The starting design was a nanobody modelled against an archaeal CGGC domain-containing protein, with its CDR3 loop lying along the edge of a target strand.

Target sequence: MVSVSRPVPYDRIVKELNGSEQVAIVACNSCANYCQTGGRRAMSSMRTSLISDGFNVVSSHIVTKACILSDLRGVDLPDGVDTVLMMACVSGCRAARRLFQGKKVLSTNVTLGIGYYDSSRKGSVLVSPYPGYQDEVGKAFPGIREDGSPASRCDR

Starting nanobody: QVQLAETGGGLVQPGGARTLSCAASESGSSLTTEGWYRQAPGKPRELVAEIKSKKKTKYGDSLKGRFTISRDNAANTVNLQMNNLAPEDTALYYCNAMNSRSRNEKFYWGQGTQVTVSS

Predicted structure:
Amino acid sequence: MVSVSRPVPYDRIVKELNGSEQVAIVACNSCANYCQTGGRRAMSSMRTSLISDGFNVVSSHIVTKACILSDLRGVDLPDGVDTVLMMACVSGCRAARRLFQGKKVLSTNVTLGIGYYDSSRKGSVLVSPYPGYQDEVGKAFPGIREDGSPASRCDR
Amino acid sequence: QVQLAETGGGLVQPGGARTLSCAASESGSSLTTEGWYRQAPGKPRELVAEIKSKKKTKYGDSLKGRFTISRDNAANTVNLQMNNLAPEDTALYYCNAMNSRSRNEKFYWGQGTQVTVSS
Repeated sequence: MVSVSRPVPYDRIVKELNGSEQVAIVACNSCANYCQTGGRRAMSSMRTSLISDGFNVVSSHIVTKACILSDLRGVDLPDGVDTVLMMACVSGCRAARRLFQGKKVLSTNVTLGIGYYDSSRKGSVLVSPYPGYQDEVGKAFPGIREDGSPASRCDR
Repeated sequence: QVQLAETGGGLVQPGGARTLSCAASESGSSLTTEGWYRQAPGKPRELVAEIKSKKKTKYGDSLKGRFTISRDNAANTVNLQMNNLAPEDTALYYCNAMNSRSRNEKFYWGQGTQVTVSS
């Protein structure tokens, strides 16, 4: 049983950044990794996009489960980090707000509910939706774009 | 805290050559990736070249074999040899380095050195 999430569009993430702040990226390597909204590859893609757009990325971190405080305590944030981008589910983001008090903590993901990983679809299938996501039940995440292609640069 | 200092920028004639150098502070011996980025006005910042583990090189798609990255371990510098420069190579060139320790990656940036290729 895993949390099921999809990415917030990149353009909306960067609108929350002022361009002068020191940014750290923290990515969950569990539920969000199964949805490709976390994990090392998604984290590297986010970092590359932010660097390309001139943002001051000063660190990136992989945690096994961002919702487990002991795992999250292993994050070695540099002094002076202003903003933490959490590539995690809502539980991981709430844990980060508790742990990284005094910093701006932004989620890069929308959490849709609870489901299971399906290796044949290489994604997590939504089973128990949060309010507002009933129409997403049975879909796999990451999903295939309507034209069958990977997400655009803004969604990478 | 690692500090990076770039040198070697300036004005260059088209077809000319230039070597940029990046010196790391004493704490830079733990760096796992070192490299160069550039940013022209109004353009995104792009990778020029990087060295991983002090020996594995990688170049950005825009190079075309004109640029070479190397490391001088005795001087603790990372050098970018740029040959056959053209006006499109005009940019602010940044030294970049990473300290990767298991699940934690820290990044360091120099202030940048300007290379201008005049027509």

Residues are numbered sequentially along each chain, not by an antibody scheme. The backbone of CDR3 residues Arg103, Glu105 and Phe107 formed hydrogen bonds with that of the target's Ile62, Ser60 and Val58, respectively, much as neighboring strands pair in a sheet. From the framework, Tyr37 and Trp109 rested against the target's helical Ile51, while Pro44 and Arg45 met its Ser52. All structures and outcomes described here were computed, by predicting each complex and assessing its interface, and none was measured.

The first variant changed Ser102 to Arg and Arg103 to Ser in CDR3. Ser102 had grazed the target's Arg40, and Arg103 had lain against its Ile62. The pair was predicted to be tolerated, with no real gain, and was not kept. Arg102 still only brushed Arg40, while Ser103 preserved both the backbone bond and the contact with Ile62, suggesting that position 103 did not need a long, charged side chain.

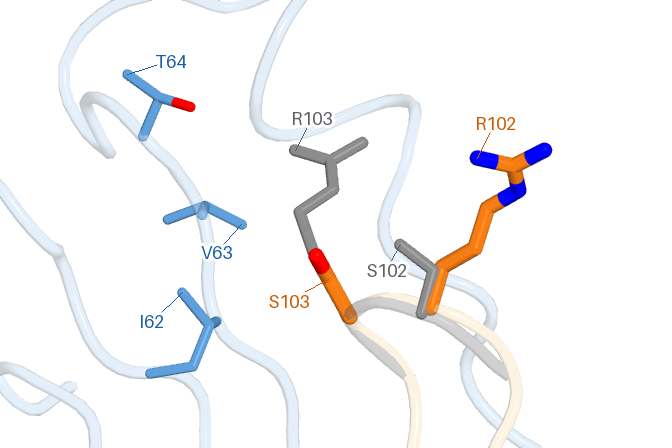
Ser102 to Arg and Arg103 to Ser near the target's Ile62, Val63 and Thr64, with old side chains gray, new ones orange and target residues blue. Each close-up shows one of several predicted models, with close polar atoms joined by dashes; the discussion ignores those that don't recur across predictions.

Ser102 to Ile was then combined with Glu105 to Leu. Whereas Ser102 hardly reached the target, Glu105 had formed salt bridges with its helical Arg40 and Arg47 and a side-chain hydrogen bond to Ser60. The result was computed to be unfavorable. Ile102 gained a backbone hydrogen bond to Arg40 and Leu105 leaned on Arg47, but the glutamate's polar interactions vanished, and binder residues 104, 106 and 107 lost contacts too. Leucine probably offered too little in return.

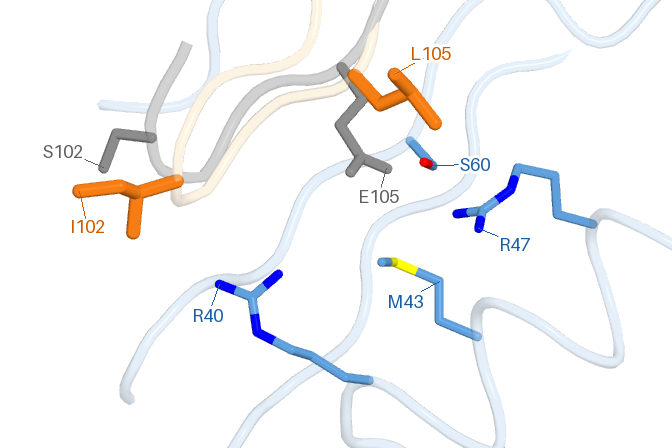
Ser102 to Ile and Glu105 to Leu, with the target's Arg40, Met43, Arg47 and Ser60.

Another variant of the starting design carried Arg103 to Gly and Lys106 to Tyr. Arg103 had contacted the target's Ile62, and Lys106 had made a salt bridge with its loop residue Asp76 while touching Pro78. This was predicted to be advantageous, and it became the running best. Gly103 kept the backbone bond to Ile62. Tyr106 spread across Ser59, His61 and Pro78 and hydrogen-bonded to the backbone of Asp76. A broad ring bridging strand and loop plausibly outweighed the lost salt bridge, although neither mutation was tested alone.

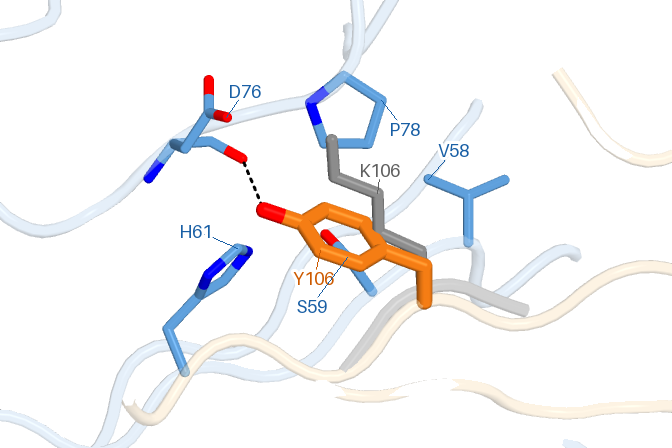
Lys106 to Tyr among the target's Val58, Ser59, His61, Asp76 and Pro78.

On this new background came Asn104 to Ser and Tyr106 to Ser. Asn104 had been hydrogen-bonding to the target's His61 and to the backbone of Gly74 and Asp76, while Tyr106 covered the neighboring patch. The prediction was strongly damaging. Ser104 held only the bond to His61, and Ser106 just skimmed Val58 and Ser59. Both side chains were apparently too short to reach the target's loop.

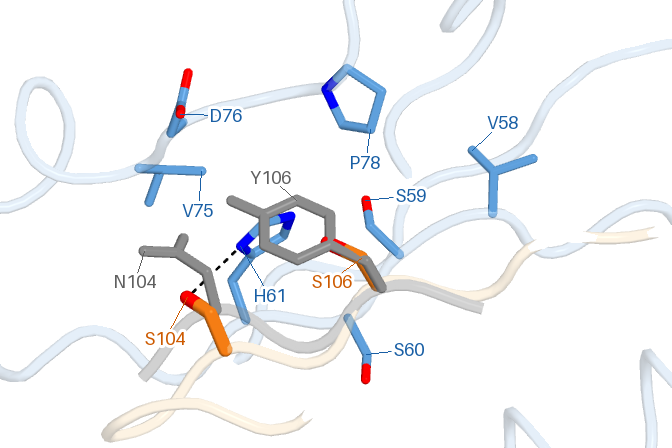
Asn104 to Ser and Tyr106 to Ser, with the target's Val58 to His61, Val75, Asp76 and Pro78.

Tyr106 to Pro and Phe107 to Ser replaced two adjacent rings. Tyr106 had spanned the target's Ser59, His61 and Pro78, and Phe107 had nestled against Arg47 and Val57 through Ser60. Together they were predicted to be very harmful, and the nanobody could not be placed reliably. Proline may have distorted the paired backbone, while serine would leave most of the phenylalanine's site empty.

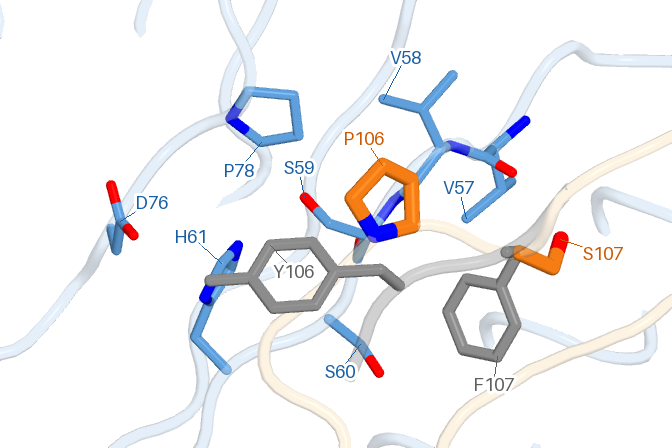
Tyr106 to Pro and Phe107 to Ser, laid onto the earlier design's pose beside the target's Val57 to His61, Asp76 and Pro78.

Asn104 to Leu was tried with Phe107 to His, altering the residue bonded to the target's His61, Gly74 and Asp76 and the ring between its Arg47 and strand. The variant was computed to be highly unfavorable. No dependable binding geometry emerged, so any explanation is tentative, but leucine cannot make asparagine's side-chain hydrogen bonds, and histidine is more polar than phenylalanine.

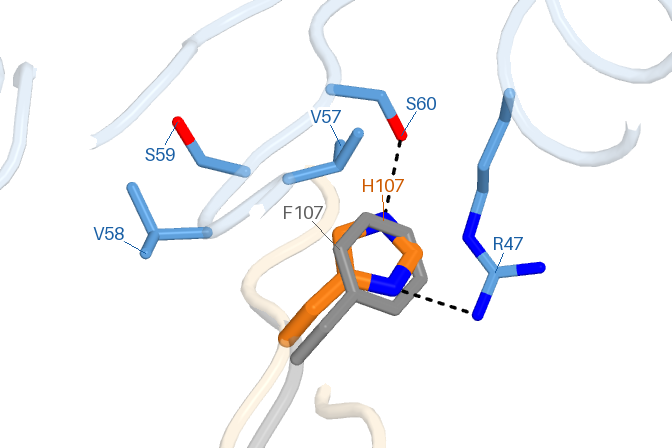
Phe107 to His beside the target's Arg47 and Val57 to Ser60.

Next came Gly103 to Thr and Tyr106 to Glu. Gly103 had made only its backbone bond to the target's Ile62, whereas Tyr106 had reached Ser59, His61, Asp76 and Pro78. These mutations were predicted to be severely damaging. Thr103 added contact with Ile62, but Glu106 retained only Pro78, and the binder's Asn104 lost its bond to Gly74. The glutamate covered less surface and may have been repelled by Asp76.

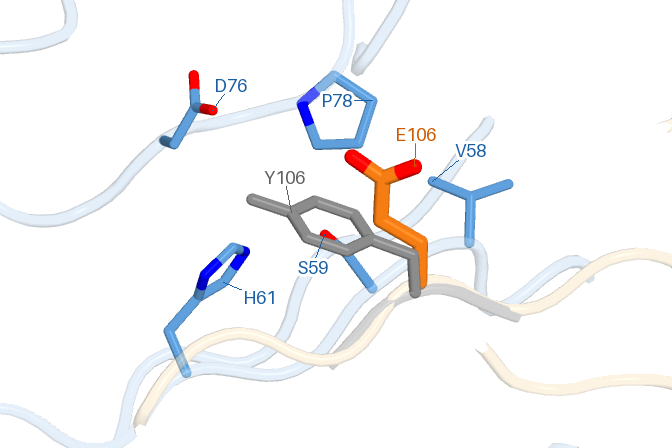
Tyr106 to Glu, with the target's Val58, Ser59, His61, Asp76 and Pro78.

Asn104 to Leu returned alongside Phe107 to Leu. The asparagine had linked the target's His61 to its loop, and the phenylalanine had lain against Arg47 and the strand. This combination was predicted to be very harmful, again leaving the pose uncertain. Position 107 stayed hydrophobic this time, which cast some suspicion on the loss of hydrogen bonding at 104.

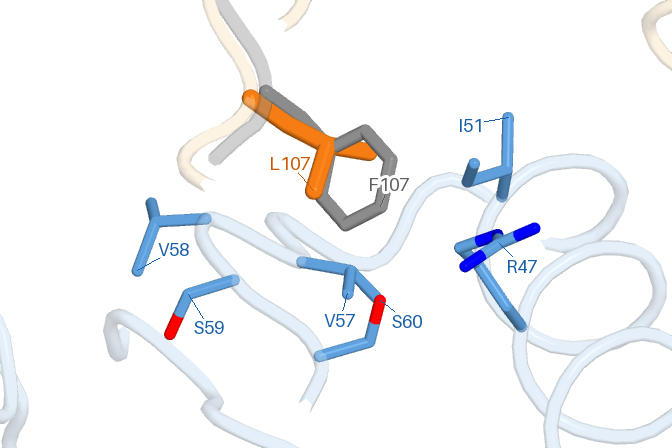
Phe107 to Leu near the target's Arg47, Ile51 and Val57 to Ser60.

Asn104 to Met and Glu105 to Arg changed neighbors that had engaged opposite sides of the target's strand, the first reaching His61, Gly74 and Asp76, the second Arg40 and Arg47. The computed effect was strongly unfavorable, with no trustworthy placement of the nanobody. Methionine lacks asparagine's amide, and arginine at 105 would face two like charges, so either could have contributed.

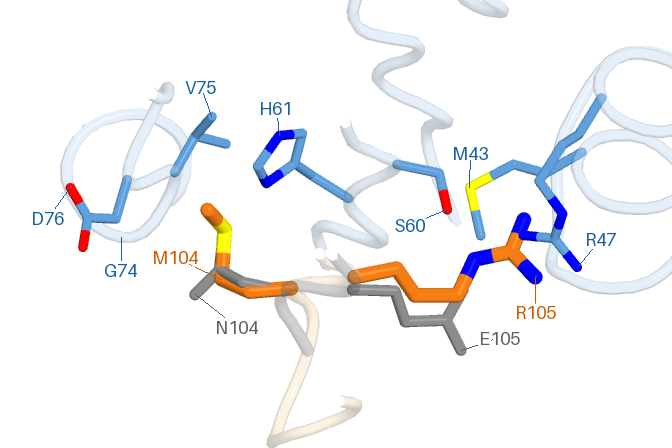
Asn104 to Met and Glu105 to Arg, laid onto the earlier design's pose with the target's Met43, Arg47, Ser60, His61 and Gly74 to Asp76.

In the following variant, Asn104 to Arg accompanied Tyr106 to Glu. Both original residues had touched the target's His61 and bonded to the backbone of Asp76. A heavily damaging effect was predicted. Arg104 formed a salt bridge with Asp76 and kept that backbone contact, but lost the hydrogen bonds to His61 and Gly74. Glu106 made only glancing contacts. The new charge pair seemingly could not compensate.

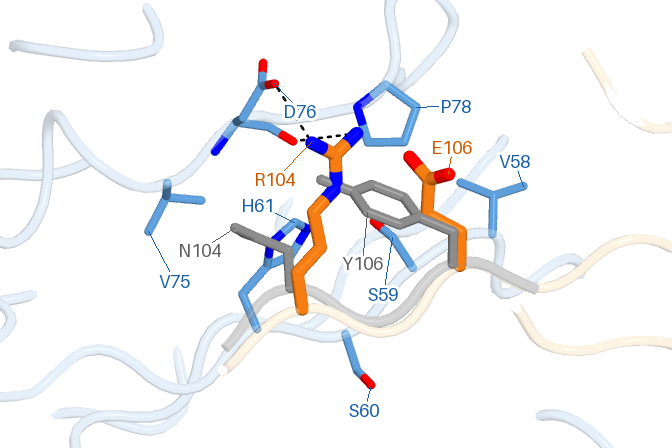
Asn104 to Arg and Tyr106 to Glu, with the target's Val58 to His61, Val75, Asp76 and Pro78.

Gly103 to Trp was paired with Phe107 to His, at the positions whose backbones bonded to the target's Ile62 and Val58. Phe107 had also contacted Arg47, Val57, Ser59 and Ser60. The pair was predicted to be harmful. Trp103 settled against Ile62, and His107 hydrogen-bonded to Ser60 but no longer touched Val57. The binder's Asn104 lost its bond to Gly74 and Glu105 its side-chain bond to Ser60, suggesting that CDR3 sat less snugly.

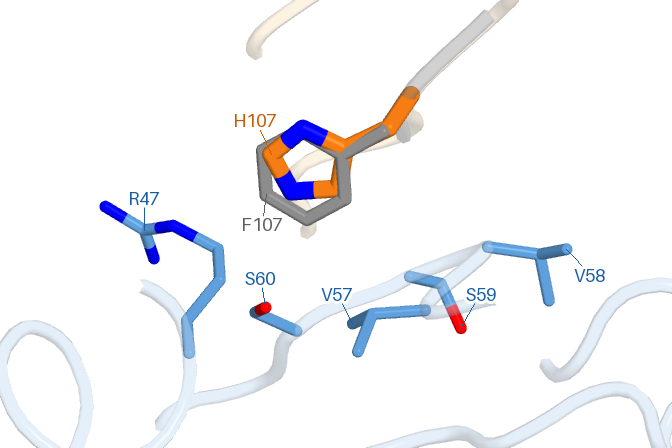
Phe107 to His, with the target's Arg47 and Val57 to Ser60.

Asn104 to Trp and Glu105 to Tyr put rings in place of the amide bonded to the target's His61 and loop and the carboxylate paired with its arginines. This variant was computed to be highly unfavorable. Trp104 lay against His61 and Gly74 through Asp76 and bonded to the backbone of Ile62, but asparagine's hydrogen bonds were gone. Tyr105 bonded to Arg40 and touched Met43, while the binder's Phe107 slipped off Ser60. Added bulk apparently did not make up for the lost polar interactions.

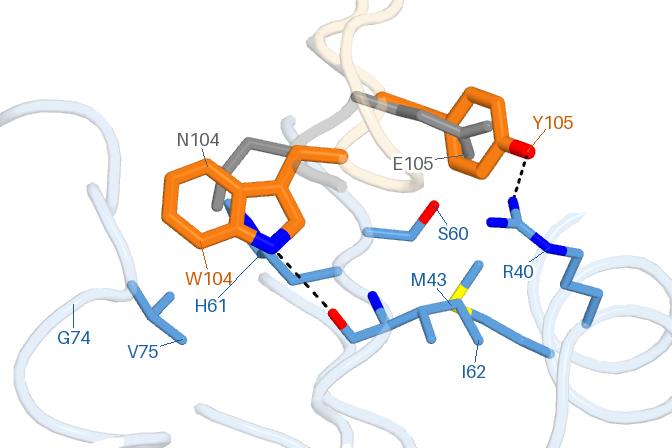
Asn104 to Trp and Glu105 to Tyr, with the target's Arg40, Met43, Ser60 to Ile62, Gly74 and Val75.

Tyr106 to Thr and Phe107 to Leu shrank the rings that had covered the target's Ser59, His61 and Pro78 and its Arg47 and Val57 through Ser60. The change was predicted to be harmless, though no improvement, so the running best stood. Thr106 made little contact, but Leu107 retained Arg47, Val58 and Ser59. New contacts from the binder's Met98 to Arg47 and Asn104 to Asp76 may have compensated, as might threonine's preference for strands. Since Leu107 was acceptable here, Leu104 was the likelier problem in their earlier pairing.

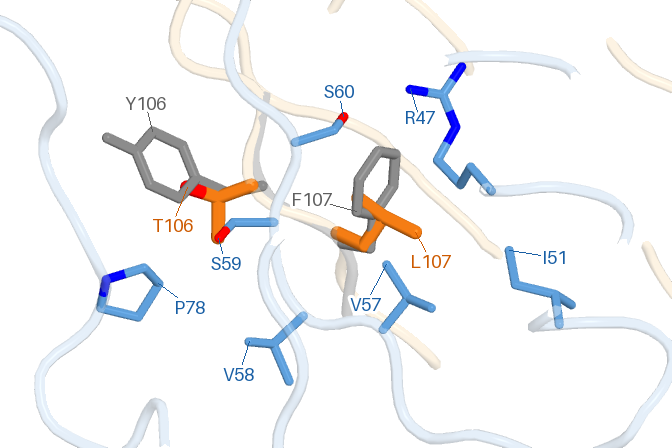
Tyr106 to Thr and Phe107 to Leu, with the target's Arg47, Ile51, Val57 to Ser60 and Pro78.

Glu105 to Leu and Tyr106 to Leu replaced the partner of the target's Arg40 and Arg47 and the ring bonded to its Asp76. They were predicted to be severely damaging. Leu105 kept only the backbone bond to Ser60, and Leu106 touched only Pro78. The binder's Asn104 let go of Gly74 and Asp76, while framework Arg45 and Trp109 gained bonds to the target's Gly54 and Val57. Those gains probably could not offset the loosened CDR3.

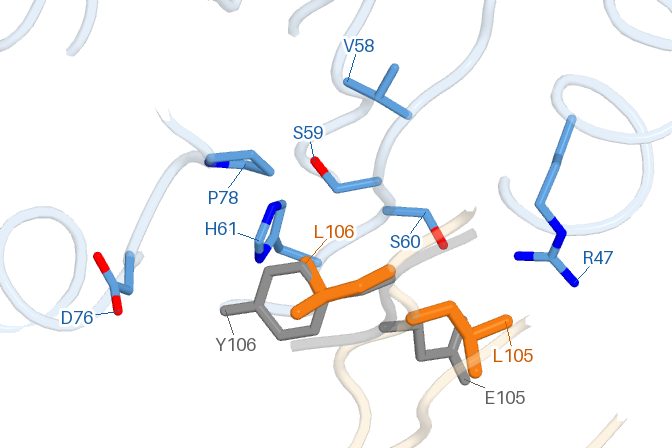
Glu105 to Leu and Tyr106 to Leu, with the target's Arg47, Val58 to His61, Asp76 and Pro78.

Glu105 to Tyr was then joined by Phe107 to Tyr. Both old side chains had contacted the target's Arg47 and Ser60, with Glu105 also reaching Arg40. This variant was computed to be favorable and became the running best, retaining Gly103 and Tyr106. Tyr105 hydrogen-bonded to Arg40 and rested on Met43 and Ser60. Tyr107 preserved the phenylalanine's contacts and added a hydrogen bond to Ser60. The salt bridges were thus dispensable, perhaps because tyrosine supplied both packing and polarity. The earlier setback with Tyr105 may have owed more to Trp104.

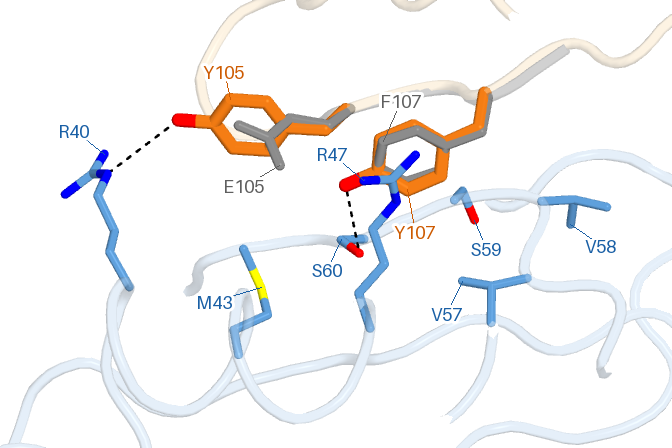
Glu105 to Tyr and Phe107 to Tyr, with the target's Arg40, Met43, Arg47 and Val57 to Ser60.

From there, Tyr106 to Pro was combined with Tyr107 to Phe. Tyr106 had bridged the target's strand and loop, and Tyr107 had hydrogen-bonded to Ser60. The outcome was predicted to be very harmful, and no convincing pose was found. Phenylalanine had served at 107 before, so proline was the likelier cause, as it constrains the backbone and lacks an amide hydrogen.

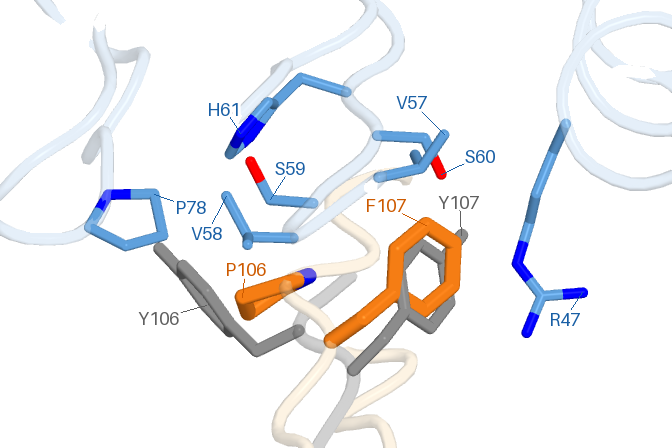
Tyr106 to Pro and Tyr107 to Phe, laid onto the earlier design's pose with the target's Arg47, Val57 to His61 and Pro78.

Arg101 to Lys and Tyr106 to Ser altered two CDR3 contacts with the target's Asp76, a salt bridge from the arginine and a hydrogen bond from the tyrosine. The computed result was strongly unfavorable, and the nanobody shifted position. Lys101 found no stable partner, while Ser106 touched and hydrogen-bonded to His61. Losing both links to Asp76 may have let the binder slide.

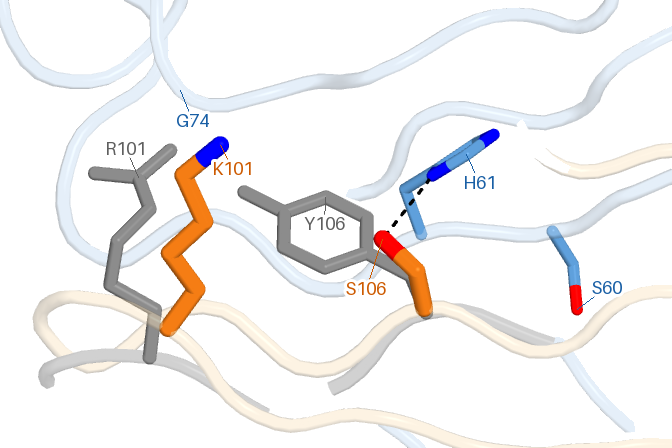
Arg101 to Lys and Tyr106 to Ser, with the old binder laid onto the new pose near the target's Ser60, His61 and Gly74.

Gly103 to Phe came with Asn104 to Lys. Gly103 had paired with the backbone of the target's Ile62, and Asn104 had bonded to His61, Gly74 and Asp76. The pair was predicted to be heavily damaging, and the complex could not be modelled with confidence. Lysine probably could not reproduce asparagine's compact bonding pattern, though the added ring may also have interfered.

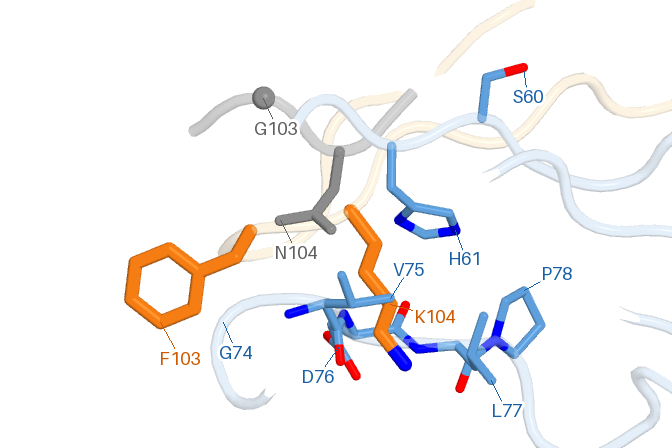
Gly103 to Phe and Asn104 to Lys, laid onto the earlier design's pose with the target's Ser60, His61 and Gly74 to Pro78.

The best design overall carried Arg103 to Gly, Glu105 to Tyr, Lys106 to Tyr and Phe107 to Tyr. It was predicted to be far better than the start, with moderate confidence in its modelled interface.

Final nanobody: QVQLAETGGGLVQPGGARTLSCAASESGSSLTTEGWYRQAPGKPRELVAEIKSKKKTKYGDSLKGRFTISRDNAANTVNLQMNNLAPEDTALYYCNAMNSRSGNYYYYWGQGTQVTVSS

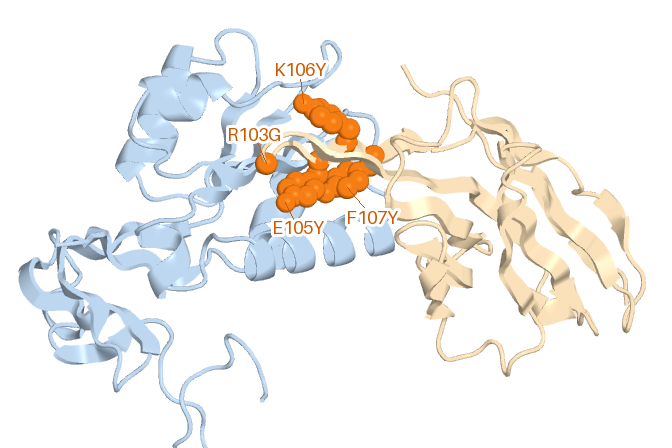
The whole final complex, with the target pale blue, the binder pale orange and side chains that differ from the start as orange spheres.

For this target, the predictions favored a CDR3 that paired its backbone with Val58, Ser60 and Ile62 through binder positions 107, 105 and 103, supported by framework contacts with the target's Ile51 and Ser52. Position 103 needed no side chain. Asparagine was preferred at 104, linking the target's His61 to Gly74 and Asp76, with the binder's Arg101 also engaging Asp76. Every replacement of Asn104 fared much worse, although each came with a second mutation.

Tyrosines were favored at 105, facing the target's Arg40 and Met43, at 106, spanning Ser59, His61 and Pro78, and at 107, between Arg47 and the strand. Glutamate at 105 and phenylalanine at 107 were workable, as was threonine at 106 together with leucine at 107. With the caution that all were tested in pairs, the predictions argued against leucine or arginine at 105, against proline, glutamate, serine or leucine at 106, and against serine or histidine at 107.